# Shaping a nanobody against a DUF982 protein

The target is a DUF982 domain-containing protein from the Rhizobium/Agrobacterium group: MRRDFWDQPVEVIIGDGDHLKSIRNSRDALAYLMTSWPPEKAASFAVAKRICTDAVDGRADSSAAALAFKAAAEEAGILR

The starting binder is a 122-residue nanobody: ELQLVESGGGLVQAGGSLTVSCAASGFTFSEYPMGWSRQAPGKERELVAGITASGITHYADTVKGRFTISRDNAKNTLYLQMNSLKPEDTAMYYCARLKYIYGLRLSAVDYWGQGTQVTVSG

Folding the sequences together gives this model.
Amino acid sequence: MRRDFWDQPVEVIIGDGDHLKSIRNSRDALAYLMTSWPPEKAASFAVAKRICTDAVDGRADSSAAALAFKAAAEEAGILR
Amino acid sequence: ELQLVESGGGLVQAGGSLTVSCAASGFTFSEYPMGWSRQAPGKERELVAGITASGITHYADTVKGRFTISRDNAKNTLYLQMNSLKPEDTAMYYCARLKYIYGLRLSAVDYWGQGTQVTVSG
Repeated sequence: MRRDFWDQPVEVIIGDGDHLKSIRNSRDALAYLMTSWPPEKAASFAVAKRICTDAVDGRADSSAAALAFKAAAEEAGILR
Repeated sequence: ELQLVESGGGLVQAGGSLTVSCAASGFTFSEYPMGWSRQAPGKERELVAGITASGITHYADTVKGRFTISRDNAKNTLYLQMNSLKPEDTAMYYCARLKYIYGLRLSAVDYWGQGTQVTVSG
């Protein structure tokens, strides 16, 4: 059975920042990108969205998605 | 056991420069975003600068271009270099451990230091 979980979870803010969410796979990362991202969307957001989409569809490694998601989250200031 | 201890505050003339430092202990400093806040007499605390674990910086508009936040993860030390100081920068400056940086929100602070006073005379 193929594992979808990232080796290291990525912790990001939710809501108005009162809580943190641990993102542990590409499907949850993509959902977060689509529903919870700040209004300012830099190029790293688009890259993360594309790679996470590809990972969900089996066209990219989950480790590449985790790296792209973490980099975008750090640039946006929502990474812990 | 967690401690954030600021130092380096003092009296400085307008237009001058000053660097304040924060020694951190009791947690894995290199894994947390950190920030500086300030509180002027009779005013609310405001977060003026933040820095991610990897060194990406964020600034409030009121200090952008004049203040530089930096960190030395090997020494567990956070810095704020303040240039072109104005009387309006007079405040108690507090080191802060942050949950996140976006928005420079006070609600992002989970631990505060004790503060160091910076006084800018005109």

Numbering runs sequentially along each chain and follows no antibody scheme. Every structure and outcome here is computed, and none has been checked by experiment.

## The site

The target offers an acidic stretch around D16 and D18, a nonpolar patch formed by I13, P38 and I78, and a helix carrying E74 and E75 that leads into a tail from G77 to R80.

Initially, the binder's CDR2 meets target E74 through T52, S54 and I56. In CDR3, Y100 and Y102 lie against the nonpolar patch, I101 and Y102 pair their backbones with target G77, and R105 reaches target D16. This design is the current lead until another outperforms it.

## K to V at position 99, S to R at position 107

Binder K99 grazes target L79 and R80, while S107 just reaches target D16. The design underperforms the current lead in silico. No reliable pose emerges, and such light original contacts do not explain the loss.

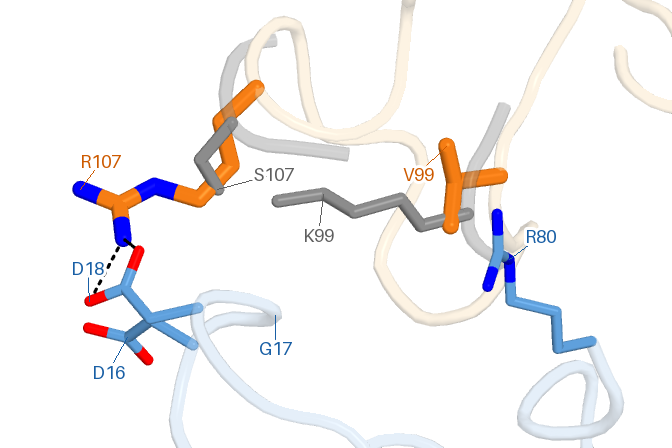
K to V at 99 and S to R at 107 near target D16, D18 and R80, with old side chains gray, new ones orange and target residues blue. The close-ups each come from a single predicted structure, whose polar contacts are dashed; the text goes by what most predictions agree on, which may be fewer bonds.

## Y to L at position 100, Y to P at position 102

Binder Y100 rests on target I13 and G17 and hydrogen-bonds to the D16 backbone. Binder Y102 covers target I13, P38, G77 and I78, bonding to E40 and the G77 backbone. In silico, this pair underperforms by a wide margin. The complex cannot be modelled with confidence. Both rings are gone and proline has no backbone NH, so packing and backbone pairing probably suffer together.

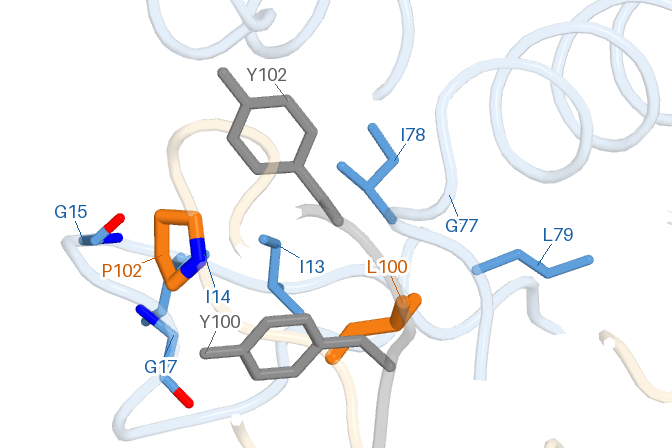
Y to L at 100 and Y to P at 102, overlaid on the earlier pose near target I13, G17 and G77.

## S to G at position 54, S to K at position 107

Binder S54 hydrogen-bonds to target E74 through both backbone and side chain, and S107 skims target D16. The design outperforms in silico and becomes the current lead.

G54 keeps the backbone bond. K107 forms salt bridges with target D16 and D18 and bonds to the D16 backbone, while binder R105 gains a bridge to D16. A long, positive side chain plausibly suits this acidic stretch, though glycine may also contribute.

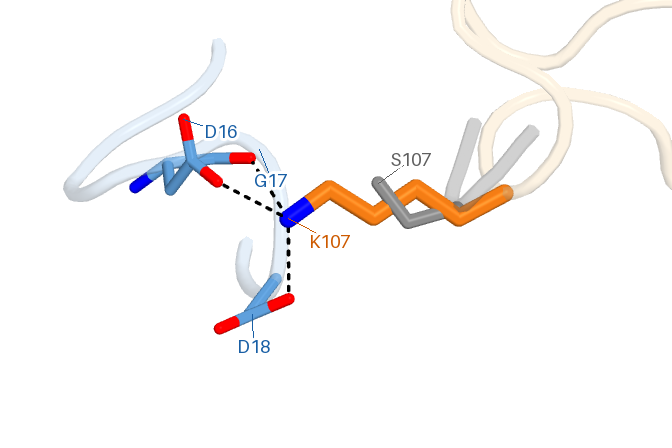
S to K at 107 beside target D16, G17 and D18.

## Y to D at position 32, R to K at position 105

Binder Y32, in CDR1, has no stable target contact. R105 holds target D16 by a salt bridge and a bond to its backbone. This combination outperforms in silico, and both mutations carry forward.

D32 has no steady partner here either, and K105 keeps only the hydrogen bond. Elsewhere, binder Y100 bonds to the backbone of target G17, K107 settles against that glycine, and I101 against target G77. CDR3 may be seating more closely, but neither mutation can be credited alone.

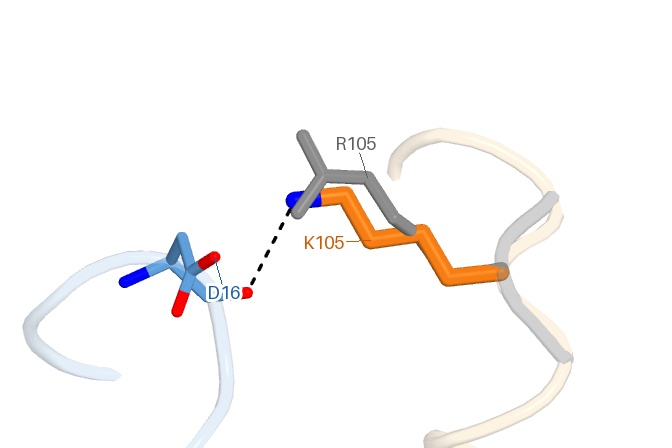
R to K at 105 beside target D16.

## D to T at position 32, Y to F at position 102

Binder D32 lacks a steady partner, whereas Y102 covers the target's nonpolar patch and pairs with G77. The result underperforms the current lead in silico. F102 retains those contacts and T32 makes none, so the contacts leave the decline unexplained.

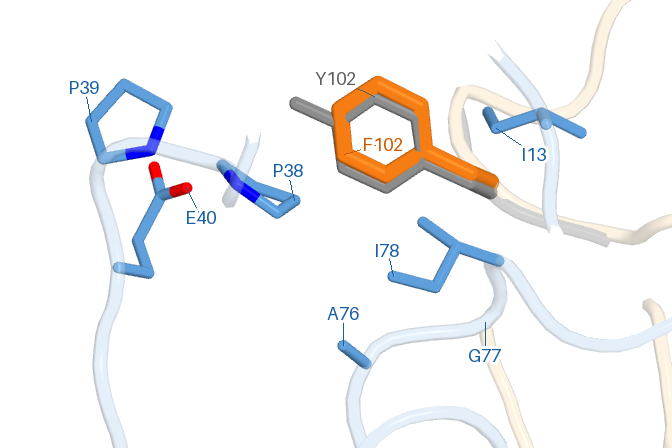
Y to F at 102 among target I13, P38, E40, G77 and I78.

## I to F at position 56, Y to K at position 100

Binder I56 leans on target E74 and E75. Y100 sits against target I13 and G17, bonding to the latter's backbone. Together the mutations underperform heavily in silico.

F56 keeps the same partners. K100 still touches target I13 but trades G17 for a bond to the G15 backbone. Binder H58 gains target A76, while P33 loses target R80, Y102 loses target I13, and K107 loses its bond to the target D16 backbone. Such scattered changes suggest a shift of the whole interface.

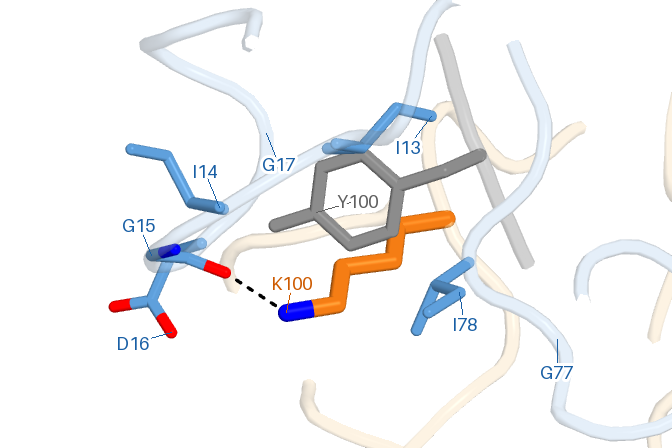
Y to K at 100 near target I13, G15 and G17.

## D to Y at position 32, I to L at position 101

Binder D32 has no consistent contact, and I101 lies against target G77, backbone bonded to backbone. In silico, the design underperforms. L101 preserves both interactions and Y32 brushes target R80, but target G17 loses its bond from binder Y100 and its packing with K107. Both appeared when D32 arrived, hinting at an indirect role for aspartate, although leucine could also be responsible.

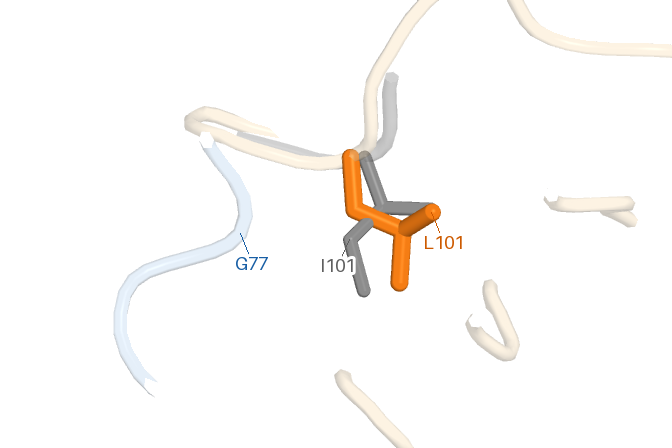
I to L at 101 beside target G77.

## I to T at position 56, Y to F at position 100

Binder I56 covers target E74 and E75, and Y100 spans target I13 and G17. This design greatly underperforms in silico.

The smaller T56 hardly reaches the glutamates. F100 keeps the ring contacts but, lacking a hydroxyl, makes no bond to target G17. Binder P33 and I101 also lose their packing. The hydroxyl, the bulk of isoleucine, or both probably matter.

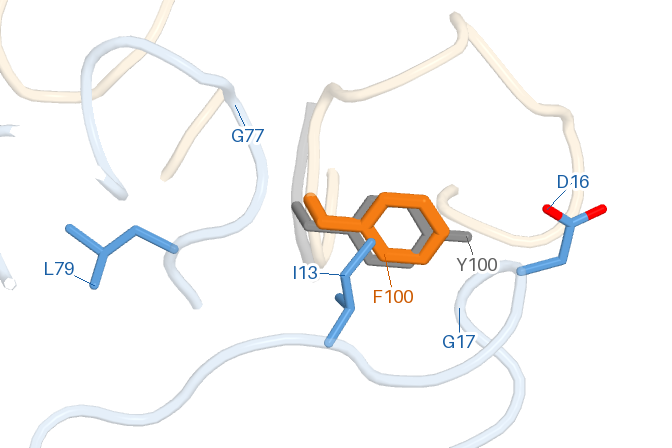
Y to F at 100 near target I13, D16 and G17.

## P to E at position 33, Y to A at position 100

Binder P33 rests against target R80, and Y100 against target I13 and G17. The pair underperforms severely in silico, leaving no dependable pose. Glutamate could in principle pair with arginine, but the loss of a rigid proline and a large ring likely outweighs any such attraction.

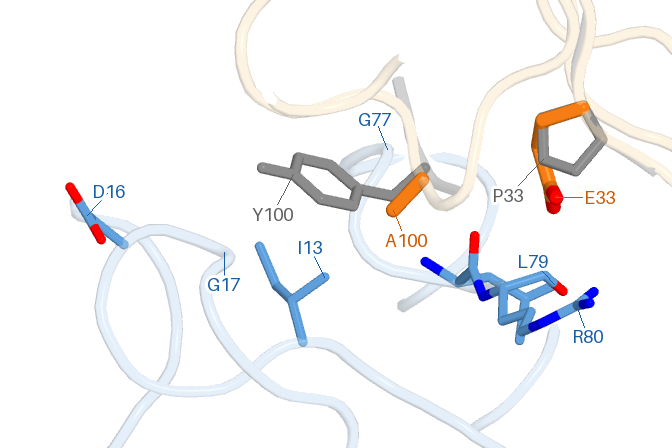
P to E at 33 and Y to A at 100, overlaid on the earlier pose near target I13, G17 and R80.

## H to Y at position 58, Y to L at position 100

Binder H58 and Y100 hydrogen-bond to the backbones of target E75 and G17, respectively. In silico, the variant underperforms by a large amount, and its placement is uncertain. Leucine is nonpolar but lacks tyrosine's reach and hydroxyl, a plausible cost that cannot be separated from the change at 58.

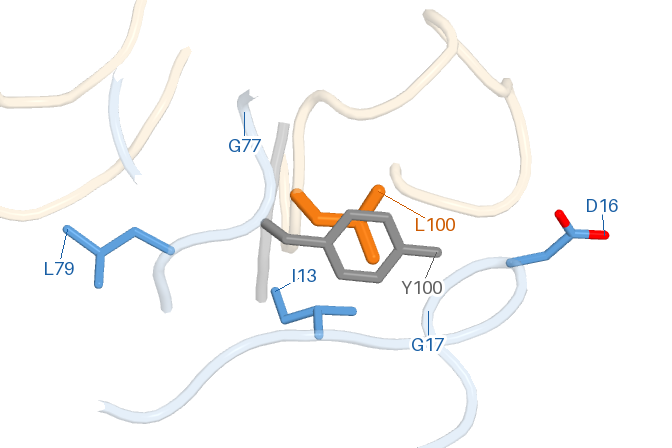
Y to L at 100 near target I13, G17 and G77.

## G to R at position 54, K to Y at position 107

The backbone of binder G54 bonds to target E74, and K107 bridges target D16 and D18. The design falls far behind, underperforming in silico with no settled pose. Tyrosine cannot form salt bridges, and arginine may crowd the CDR2 turn.

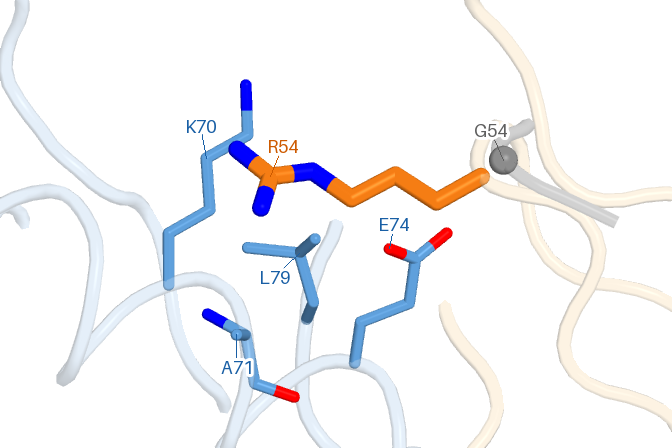
G to R at 54, overlaid on the earlier pose near target K70, A71 and E74.

## G to R at position 54, K to G at position 105

Binder G54 bonds to target E74, and K105 to the backbone of target D16. This pairing underperforms sharply in silico.

R54 keeps the backbone bond and adds packing and a salt bridge with target E74. G105, however, loses steady contact, and binder I101 and K107 lose packing. A new salt bridge evidently guarantees nothing, perhaps because glycine loosens CDR3 or arginine strains CDR2.

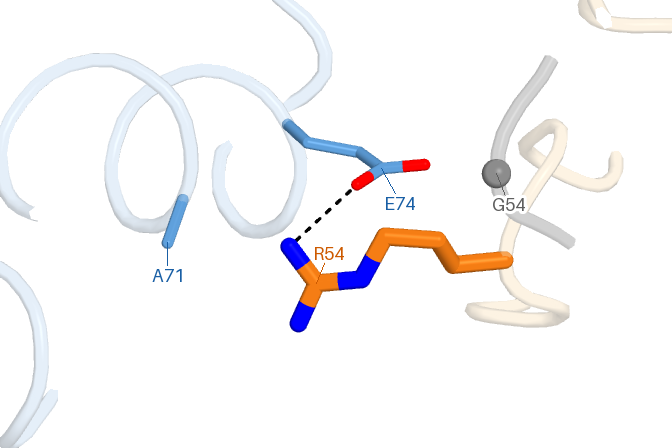
G to R at 54 beside target A71 and E74.

## G to N at position 55, Y to M at position 100

Binder G55 only skims target E74, while Y100 engages target I13 and G17. In silico, the design underperforms greatly. No trustworthy arrangement is found. Flexible methionine is probably a poor substitute for a flat, hydrogen-bonding ring, though asparagine may also disturb CDR2.

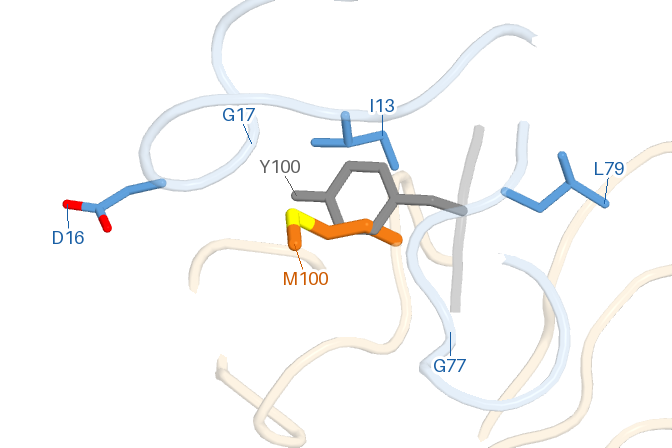
Y to M at 100 near target I13, D16 and G17.

## Y to N at position 102, G to L at position 103

Binder Y102 lies across target I13, P38, G77 and I78, and G103 has no regular partner. The mutations underperform by a long way in silico, with the pose unresolved. Small, polar asparagine likely leaves the nonpolar patch uncovered, and leucine may restrict the loop's shape.

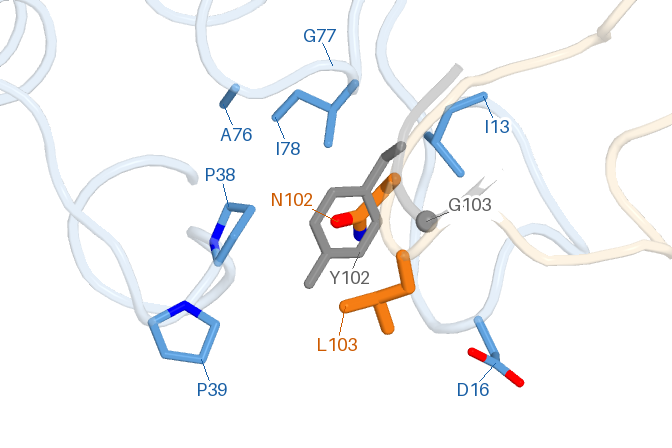
Y to N at 102 and G to L at 103 near target I13, P38, G77 and I78.

## T to I at position 52, K to H at position 105

Binder T52 touches and hydrogen-bonds to target E74, while K105 bonds to the backbone of target D16. The design strongly underperforms in silico and yields no convincing complex. Isoleucine lacks threonine's hydroxyl, and histidine is shorter than lysine and mostly neutral, so both polar attachments may fail.

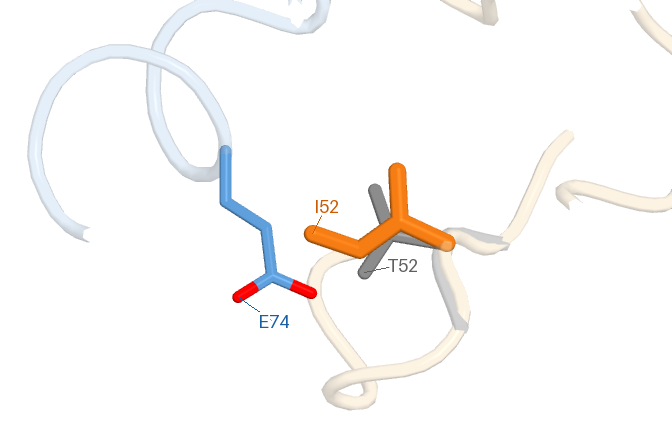
T to I at 52, overlaid on the earlier pose beside target E74.

## D to P at position 32, A to L at position 53

Binder D32 makes no lasting contact, and A53 grazes target E74. In silico, this variant underperforms substantially. Neither new residue gains a partner. Binder P33 and I101 lose their packing, and Y100 loses its bond to target G17. The effect seems indirect, perhaps through consecutive prolines reshaping CDR1 or leucine crowding its neighbours.

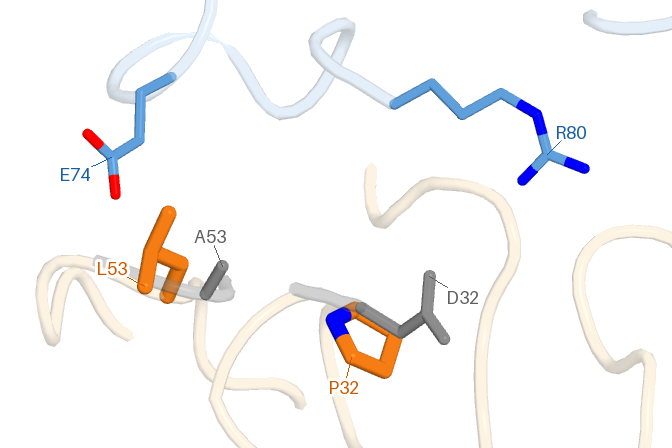
D to P at 32 and A to L at 53 near target E74 and R80.

## H to T at position 58, K to R at position 105

Binder H58 bonds to the backbone of target E75, and K105 to that of target D16. The design outperforms by a wide margin in silico and becomes the current lead.

T58 has no steady contact, while R105 keeps the hydrogen bond and restores the salt bridge with target D16. Arginine's broad charged group may serve both interactions well. Yet the reverse mutation was part of an earlier gain, so the benefit may also come from T58 or depend on the surrounding sequence.

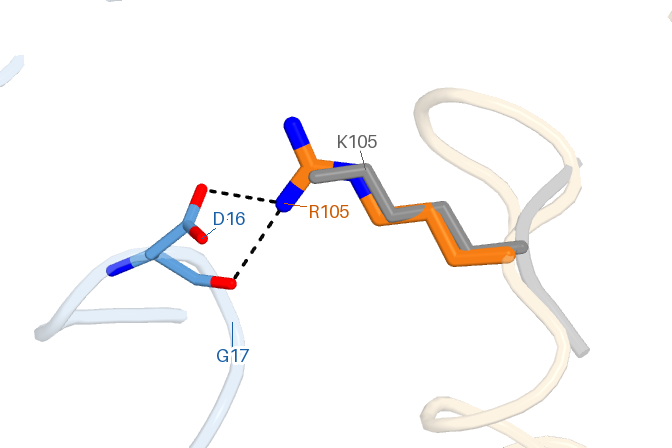
K to R at 105 beside target D16 and G17.

## I to K at position 56, K to N at position 107

Binder I56 rests on target E74 and E75, and K107 bridges target D16 and D18. Against the current lead, the design underperforms in silico.

K56 keeps the packing, and N107 hydrogen-bonds to target D18 and the D16 backbone, but the salt bridges from 107 and 105 disappear. Binder K99, Y100 and Y102 gain contacts with target D18, I78 and E40, respectively. These apparently cannot make up for the lost charge pairing, though K56 may carry its own cost.

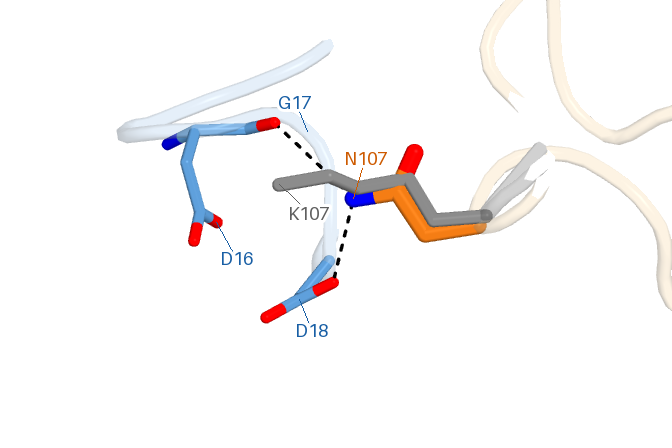
K to N at 107 beside target D16, G17 and D18.

## The resulting nanobody

The best design combines Y to D at position 32, S to G at position 54, H to T at position 58 and S to K at position 107: ELQLVESGGGLVQAGGSLTVSCAASGFTFSEDPMGWSRQAPGKERELVAGITAGGITTYADTVKGRFTISRDNAKNTLYLQMNSLKPEDTAMYYCARLKYIYGLRLKAVDYWGQGTQVTVSG

It far outperforms the start in silico. Its interface is confidently predicted and includes a salt bridge between binder D32 and target R80, which was not a steady contact when D32 first appeared.

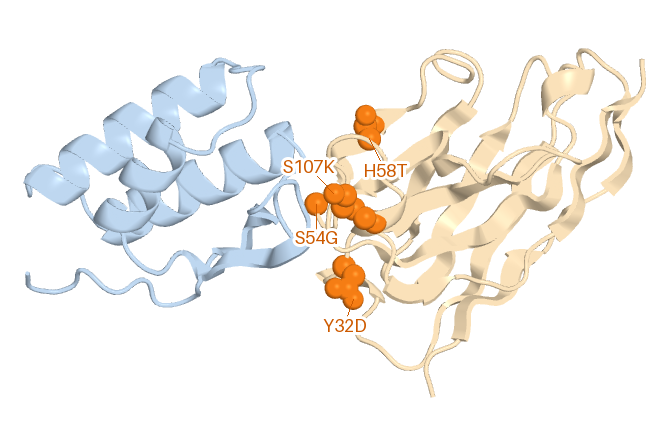
The final complex, with the target pale blue, the binder pale orange and side chains that differ from the start as orange spheres.

## What this target wants

Because every mutation came with a partner, preferences at single positions remain inferences. The predictions favor tyrosines at binder positions 100 and 102 to cover the nonpolar patch, with Y100 bonding to target G17 and the backbones of I101 and Y102 pairing with target G77. They also favor long, positive side chains, R105 and K107, facing the acidic stretch at target D16 and D18.

Around target E74, the preferred binder has a hydroxyl at 52, glycine at 54 and isoleucine at 56, with threonine nearby at 58. Binder D32 and P33 meet target R80.

The predictions argue against replacing either tyrosine, removing the positive charge at 105 or 107, or adding bulk at positions 53 to 55, even when a mutation offers a new contact.